The target was a DUF7674 domain-containing protein from unclassified Collinsella: MTEHELNAILMDAFPELKEELTLYMEEDGDGMDTGCFLTHEDVLHPFIDQAFKDEDQQILKRVGAYVERLLNLNDEYAENVAIVGIVEWIALDRPPLASLIPFGPKAQAAISEYRAEGNAQ

The starting binder was an antibody Fv, numbered sequentially along each chain: VH: DVQLKQSGSSLVQPSQSLSVTCTVSGFSLIIYSVHWVRQSPGKGLEWLGVIRLIGSTNYNAAFISRLSITKDNSKSQVFFKMNSLQARDTAIYYCARLNVYAPYANALDYWGQGTSVTVSS VL: DIQVTQTPSSLSASLGGKVTITCKTSQDVFKQLAWYQHKPGKGPRLLIHYADTLAPGIPSRFSGSGSGRDYSFSISNLEPEDIATYYCLQSRSPYTFGGGTKLEIK

Computed backbone of the complex, before any changes:
Amino acid sequence: MTEHELNAILMDAFPELKEELTLYMEEDGDGMDTGCFLTHEDVLHPFIDQAFKDEDQQILKRVGAYVERLLNLNDEYAENVAIVGIVEWIALDRPPLASLIPFGPKAQAAISEYRAEGNAQ
Amino acid sequence: DVQLKQSGSSLVQPSQSLSVTCTVSGFSLIIYSVHWVRQSPGKGLEWLGVIRLIGSTNYNAAFISRLSITKDNSKSQVFFKMNSLQARDTAIYYCARLNVYAPYANALDYWGQGTSVTVSS
Amino acid sequence: DIQVTQTPSSLSASLGGKVTITCKTSQDVFKQLAWYQHKPGKGPRLLIHYADTLAPGIPSRFSGSGSGRDYSFSISNLEPEDIATYYCLQSRSPYTFGGGTKLEIK
């Protein structure tokens, strides 16, 4: 899966981010080919943080569904962006979100692996 | 110091199974996938399959009926098993780490030392 | 599945010369193609990723280019240590290696 393909899925899942993503991608210069770790870290993460501050459970539900959507694509790049670009960030840097976002079964398994590896330290 | 260390060479009788353990250090199996590749004498490199971050797998269609890749994240180990070996399966078997993080785009950057497998005639 | 045709299968060149190897894919791989060096008794070595980007520690005499279905790899200023078999790998799942190119120095 290319950056273009995955960024299109991001825009489809979060239509309210389309303008901000478009501006970010124009400033980056690569358009829809902008690296998906960048689009998720620089645009999606602040959106999730704001949803947490606003207690917007509808957005948090959609984040959980988006992560499971990526994991169900059976695609290596999409899986890495979902796990490292979203789930790891939440598990390590935003622990309160880990229990507030209704993650599906694949993401829950990944969160459990992060907790198990941290405890094995 | 990224390393992938493989179990040693094997002599296997026809129709028996091959098991290779890849023990990794310097990185975590919860953020890097591991691929398997073989090199037959007089043949090129051949991609066999992958185990991904959440334990999902994808196999080369030619091997799917007899190949199993599993892992234990807490032990930093990946397990390769192939059944029903024949003389044509004599090869050097490699595990390799996939790097998808910037600036890379899906590259096998670190490789194990290889496991030489001979299927007796 | 994506087929990869690598040409030539073998190649003979002089020290200090230049060689070019090509990989053609059965469909667009969007620059998700890497180049590897493989020497007997050693694991493969990543040279180029994303069609044209040098891997860390790889000399600039190695280069790659291409897009879509057509990719090229070149070695300039050939040295004796360049005697190896070279492979491309496309990384749109499932992964496929090219058939390899055995380089000899005459």

All the structures and binding outcomes here were predicted by computation rather than measured.

The first variant changed light-chain arginine 92 to methionine. The running best, our starting design, was predicted to remain by far the better binder. Arg92, in CDR-L3, had formed a salt bridge with target Glu5, and with methionine the binder could not be placed reliably. Methionine is long but uncharged, which suggested that reach alone was not enough.

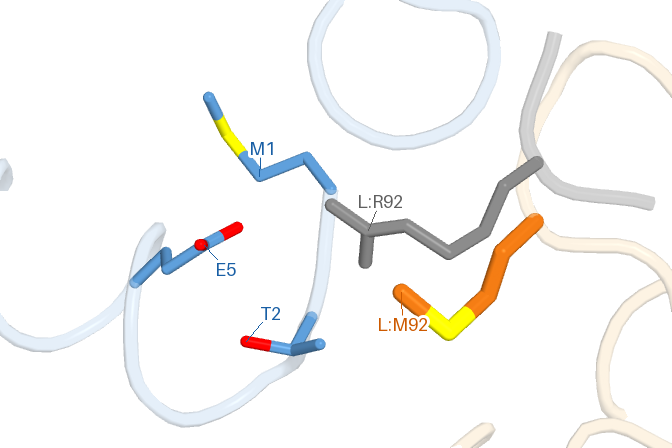
Light-chain arginine 92 to methionine, with the old side chain in gray, the new in orange and target Met1, Thr2 and Glu5 in blue. Only one of the repeated predictions is pictured each time, with dashes for its possible hydrogen bonds; the discussion ignores those that don't recur across predictions.

Light-chain arginine 92 to threonine was evaluated next, and the prediction was strongly unfavorable. Threonine is polar, but too short and neutral to replace the bridge to target Glu5, and no clear binding mode emerged. Both substitutions pointed to a need for positive charge.

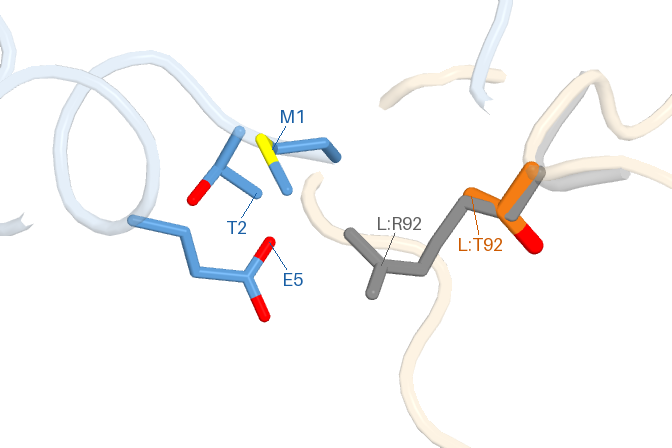
Light-chain arginine 92 to threonine, with target Met1, Thr2 and Glu5.

As a variant of the running best, heavy-chain valine 50 to threonine was a much weaker predicted binder. Val50, in CDR-H2, had only grazed target Glu76, yet exchanging a methyl for a hydroxyl left the complex uncertain. So faint a contact did not explain the loss.

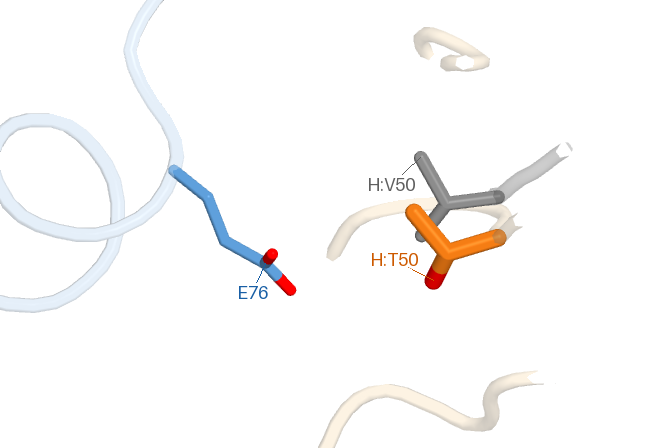
Heavy-chain valine 50 to threonine, with target Glu76.

When heavy-chain valine 100 to arginine was applied, modelled binding fell sharply. Val100, in CDR-H3, had rested against target Asn80, whereas the variant found no convincing fit. A long, charged side chain was probably hard to accommodate in a space suited to valine.

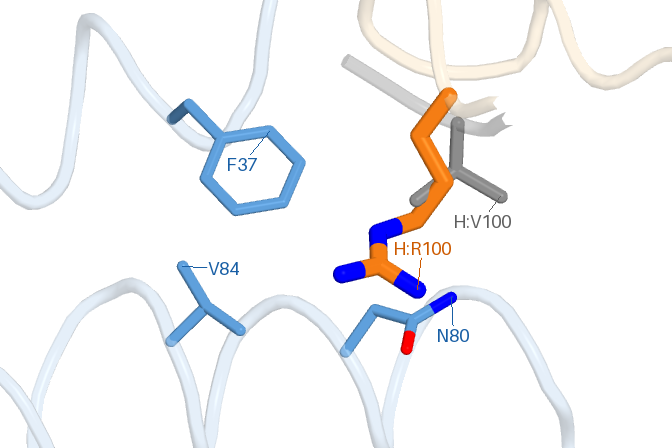
Heavy-chain valine 100 to arginine, with target Phe37, Asn80 and Val84.

With heavy-chain tyrosine 101 to histidine, the running best was predicted to be outperformed by a wide margin. In CDR-H3, Tyr101 had lain against target Phe37 and Val84. Histidine kept Val84, gave up Phe37 and added a hydrogen bond to target Glu88. Its smaller ring, with a nitrogen able to donate a hydrogen bond, plausibly suited a hydrophobic patch bordered by an acid.

The surroundings shifted too. Heavy-chain Ile31 moved from target Val84 to Glu88, heavy-chain Val100 picked up Val84, and light-chain Phe30 reached target Asp33. Heavy-chain Ser33 and His35 lost their hydrogen bonds to target Glu76. This variant became the running best.

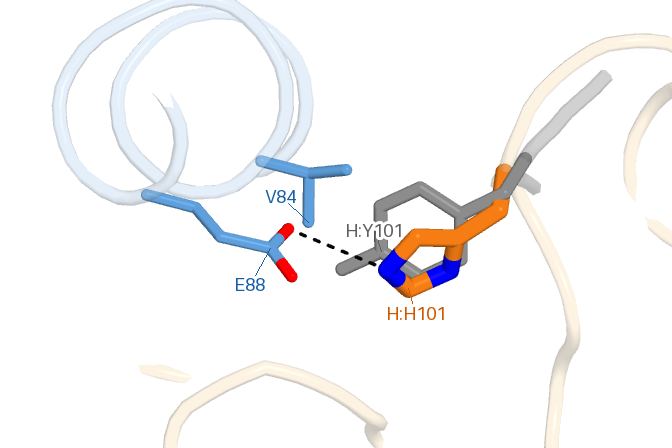
Heavy-chain tyrosine 101 to histidine, with target Val84 and Glu88.

Heavy-chain arginine 52 to lysine was assessed, and the computed effect was very unfavorable. From CDR-H2, Arg52 had hydrogen-bonded to target Asn74, leaned on Asp75 and Glu76, and formed a salt bridge with Glu79. Lysine kept the charge but gave no dependable complex. Arginine's flat guanidinium group, which can bond in several directions at once, seemed to matter.

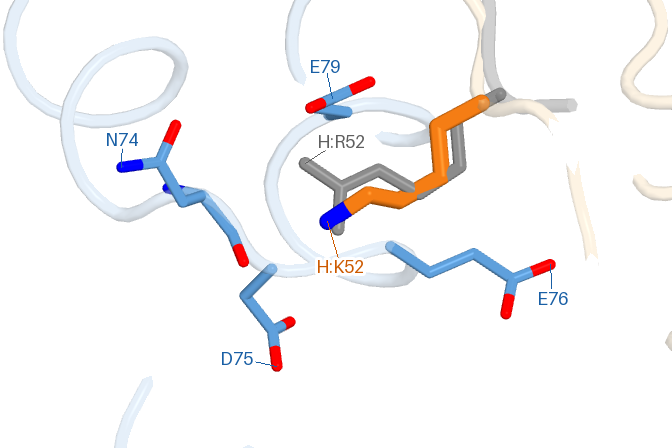
Heavy-chain arginine 52 to lysine, with target Asn74, Asp75, Glu76 and Glu79.

The variant carrying light-chain glutamine 32 to arginine was expected to be a far weaker binder. Gln32, in CDR-L1, had no consistent partner on the target at this stage, and with arginine the binder's placement became unclear. No lost contact at this position accounted for that.

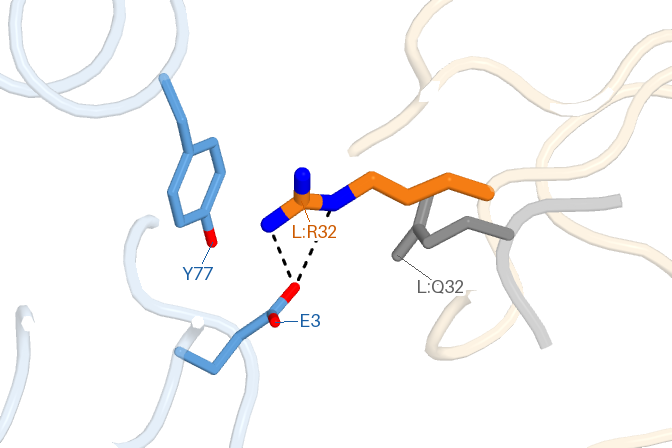
Light-chain glutamine 32 to arginine, with target Glu3 and Tyr77.

On changing heavy-chain isoleucine 54 to asparagine, predicted binding dropped steeply. Ile54, in CDR-H2, had packed against target Glu79 and Ile83 while its backbone hydrogen-bonded to Glu79. Asparagine offered the same backbone donor but yielded no reliable structure for the complex, so the hydrophobic side chain was the likely loss.

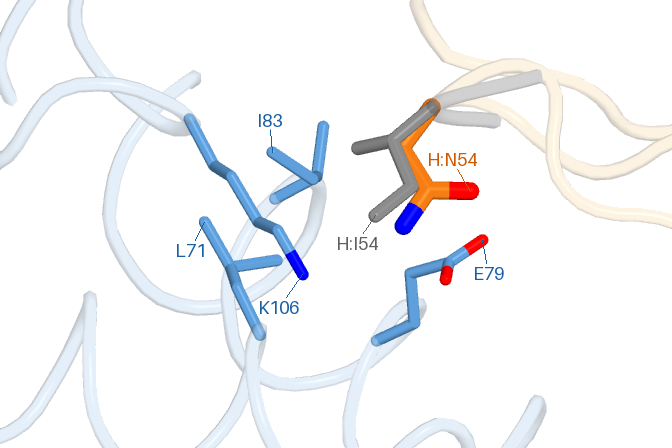
Heavy-chain isoleucine 54 to asparagine, with target Leu71, Glu79, Ile83 and Lys106.

Against heavy-chain leucine 53 to tyrosine, the running best remained much the better predicted binder. Leu53, in the same loop, had also bonded to target Glu79 through its backbone, and it touched Ile83. The variant had no well-defined pose, perhaps because a rigid, bulky ring crowded this close approach.

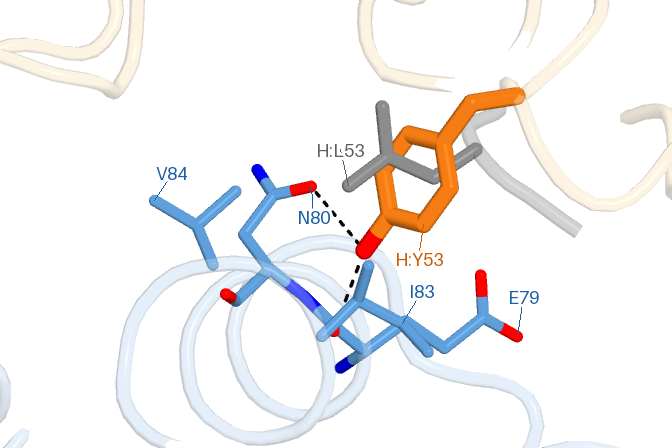
Heavy-chain leucine 53 to tyrosine, with target Glu79, Asn80, Ile83 and Val84.

Light-chain glutamine 32 to lysine was evaluated, and the prediction was heavily unfavorable. Glutamine had no stable target contact to lose, yet lysine, like arginine, left the docking unresolved. The position appeared to dislike long, positive side chains despite nearby target Glu3, for reasons the contacts did not reveal.

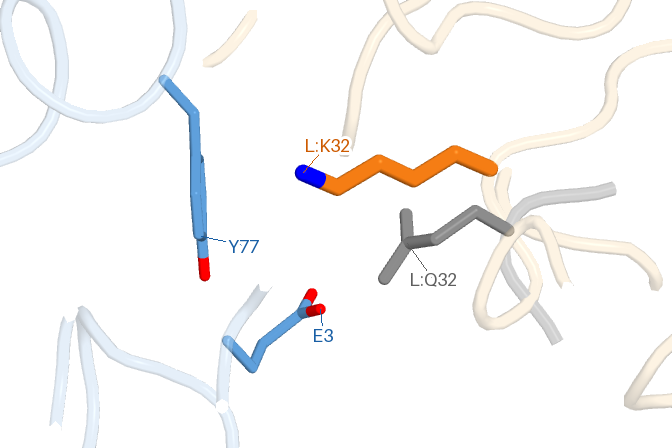
Light-chain glutamine 32 to lysine, with target Glu3 and Tyr77.

Light-chain arginine 92 to threonine, now a variant of the running best with heavy-chain His101, was a much weaker modelled binder. Here Arg92 had paired with target Glu3 instead of Glu5, and threonine again gave no trustworthy fit. The partner had changed, but a salt bridge to the target's acidic N-terminal stretch apparently still mattered.

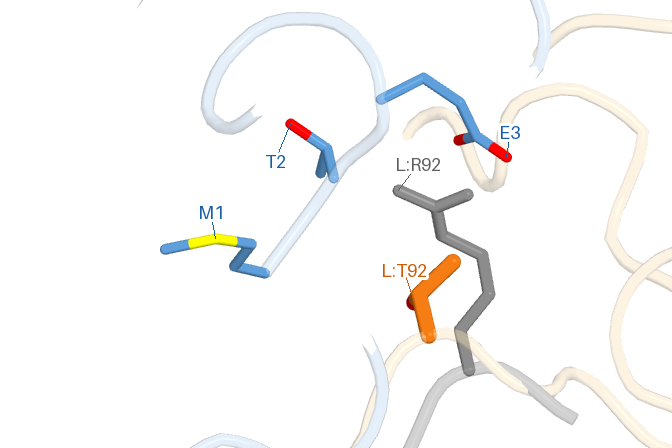
Light-chain arginine 92 to threonine, with target Met1, Thr2 and Glu3.

When light-chain tyrosine 95 to leucine was applied, predicted binding stayed about flat. Tyr95, in CDR-L3, had hydrogen-bonded to target Glu76, while leucine made no lasting contact. That bond seemed dispensable, possibly because an exposed glutamate can bond to water instead. The running best kept its tyrosine.

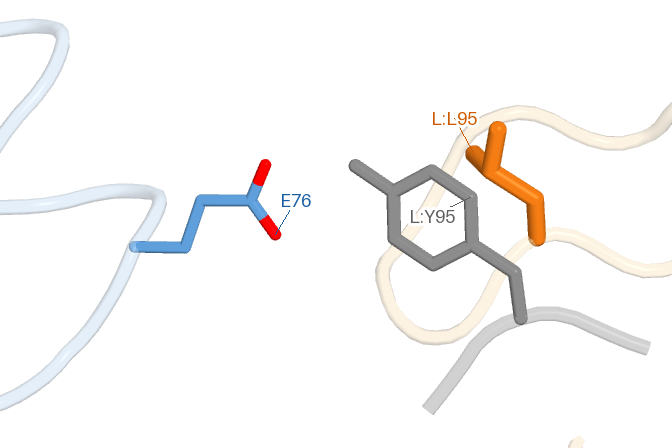
Light-chain tyrosine 95 to leucine, with target Glu76.

Set beside heavy-chain histidine 101 to methionine, the running best was expected to bind far better. His101 had combined packing on target Val84 with a hydrogen bond to Glu88, and the methionine variant could not be positioned with confidence. Methionine cannot donate that bond and tyrosine had not made it, which suggested it was central to histidine's advantage.

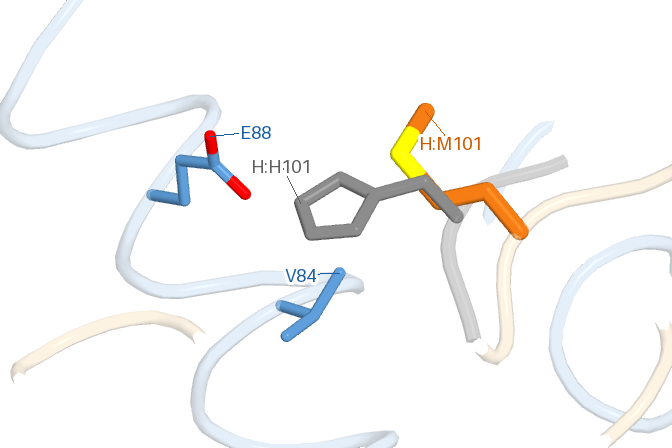
Heavy-chain histidine 101 to methionine, with target Val84 and Glu88.

Heavy-chain asparagine 106 to tyrosine was assessed, and the predicted effect was favorable. Asn106, in CDR-H3, had not steadily engaged the target. Tyrosine packed against target Tyr77 and hydrogen-bonded to Asn80, and light-chain Gln32 gained a hydrogen bond to target Glu3. The larger side chain probably spanned a gap, offering both an aromatic face and a polar tip. It joined heavy-chain His101 in the running best.

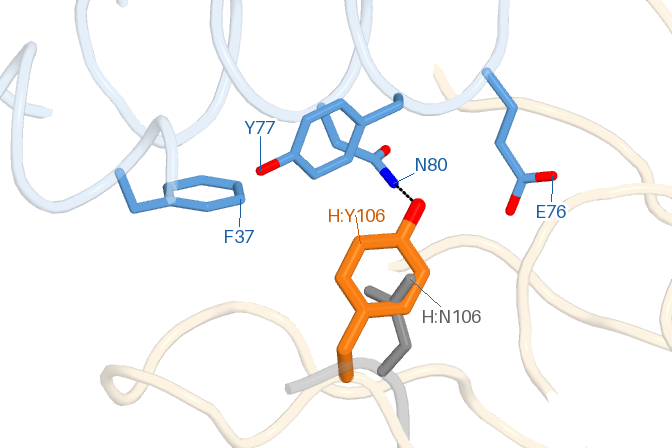
Heavy-chain asparagine 106 to tyrosine, with target Phe37, Glu76, Tyr77 and Asn80.

As a variant of that running best, heavy-chain isoleucine 54 to leucine was a stronger predicted binder. Ile54 had by then touched only target Glu79. Leucine also reached Leu71, Ile83 and Lys106, and restored the backbone hydrogen bond to Glu79. Moving the branch one carbon outward presumably let the side chain settle deeper among them.

Heavy-chain Arg52 gained contact with target Asp75, heavy-chain Leu53 traded packing on target Asn80 for Glu79, and light-chain Gln32 lost its bond to target Glu3. Leucine was carried forward.

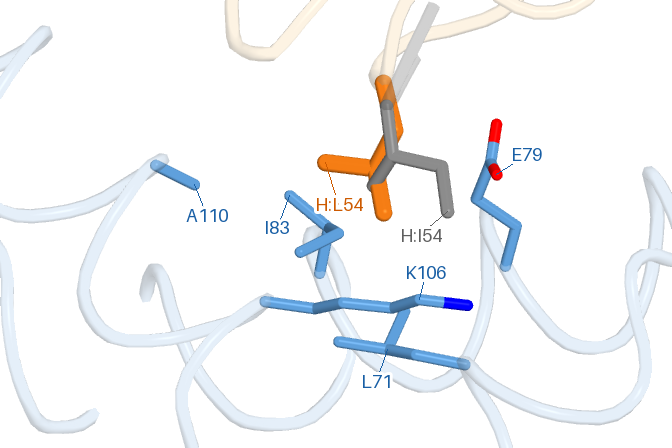
Heavy-chain isoleucine 54 to leucine, with target Leu71, Glu79, Ile83 and Lys106.

With heavy-chain serine 33 to glycine applied, computed binding went down sharply. Ser33, in CDR-H1, no longer had a regular target contact, yet glycine left the binding mode in doubt. The contacts offered no explanation, although glycine may have loosened the loop.

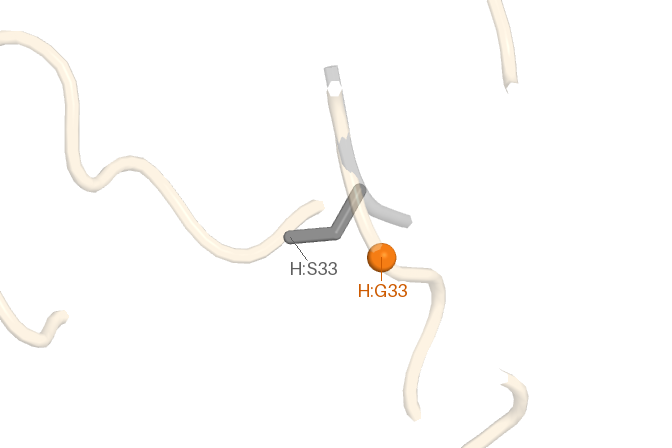
Heavy-chain serine 33 to glycine, with no target residue close enough to be drawn.

Compared with heavy-chain leucine 54 to valine, the running best was predicted to stay far ahead. Valine kept target Glu79 and Lys106 but lost Leu71, Ile83 and the backbone hydrogen bond, and heavy-chain Arg52 let go of target Asp75. Shorter than leucine and branched near the backbone like isoleucine, valine seemed unable to reach the hydrophobic part of the site.

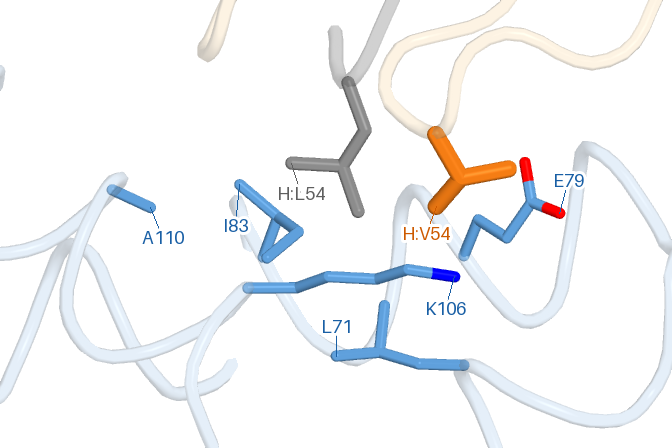
Heavy-chain leucine 54 to valine, with target Leu71, Glu79, Ile83 and Lys106.

The best design overall carried three heavy-chain substitutions: tyrosine 101 to histidine, asparagine 106 to tyrosine and isoleucine 54 to leucine. It was predicted to bind far better than the starting design, with a confidently modelled interface.

Its sequence was: VH: DVQLKQSGSSLVQPSQSLSVTCTVSGFSLIIYSVHWVRQSPGKGLEWLGVIRLLGSTNYNAAFISRLSITKDNSKSQVFFKMNSLQARDTAIYYCARLNVHAPYAYALDYWGQGTSVTVSS VL: DIQVTQTPSSLSASLGGKVTITCKTSQDVFKQLAWYQHKPGKGPRLLIHYADTLAPGIPSRFSGSGSGRDYSFSISNLEPEDIATYYCLQSRSPYTFGGGTKLEIK

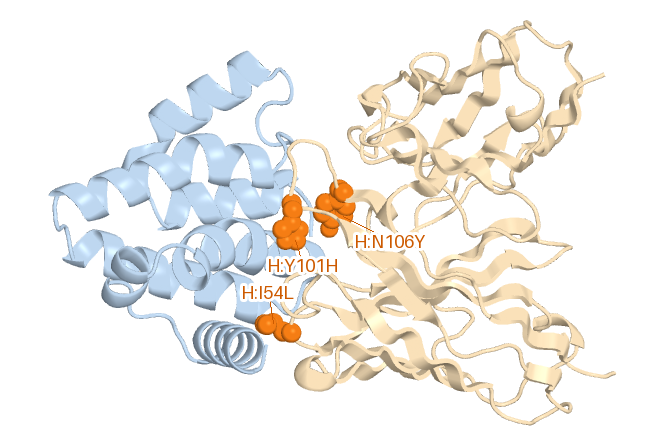
The whole final complex, with the target in pale blue, the binder in pale orange and the substituted side chains as orange spheres.

So what did this target want from a binder? In heavy-chain CDR-H2, the predictions favored Arg52 against target Asn74 to Glu79, followed by Leu53 and Leu54, whose backbones bonded to Glu79 while their side chains covered target Ile83. In heavy-chain CDR-H3, they favored a compact, hydrophobic Val100 on target Phe37 and Val84, a hydrogen-bonding His101 facing Glu88, and an aromatic Tyr106 reaching Tyr77 and Asn80. On the light chain, they favored a positive Arg92 near the target's N-terminal glutamates, while Tyr95 tolerated leucine. Heavy-chain Ser28, Ile30, Ile31 and Asn73 met the target helix bearing Glu113, Tyr114 and Glu117, but were never varied.

The predictions argued against removing the charge at light-chain 92 or adding a positive one at light-chain 32. On the heavy chain, they disfavored lysine at 52, a bulky ring at 53, a polar or shorter side chain at 54, arginine at 100 and methionine at 101. They also favored keeping heavy-chain Ser33 and Val50, where small changes were costly despite little direct contact with the target.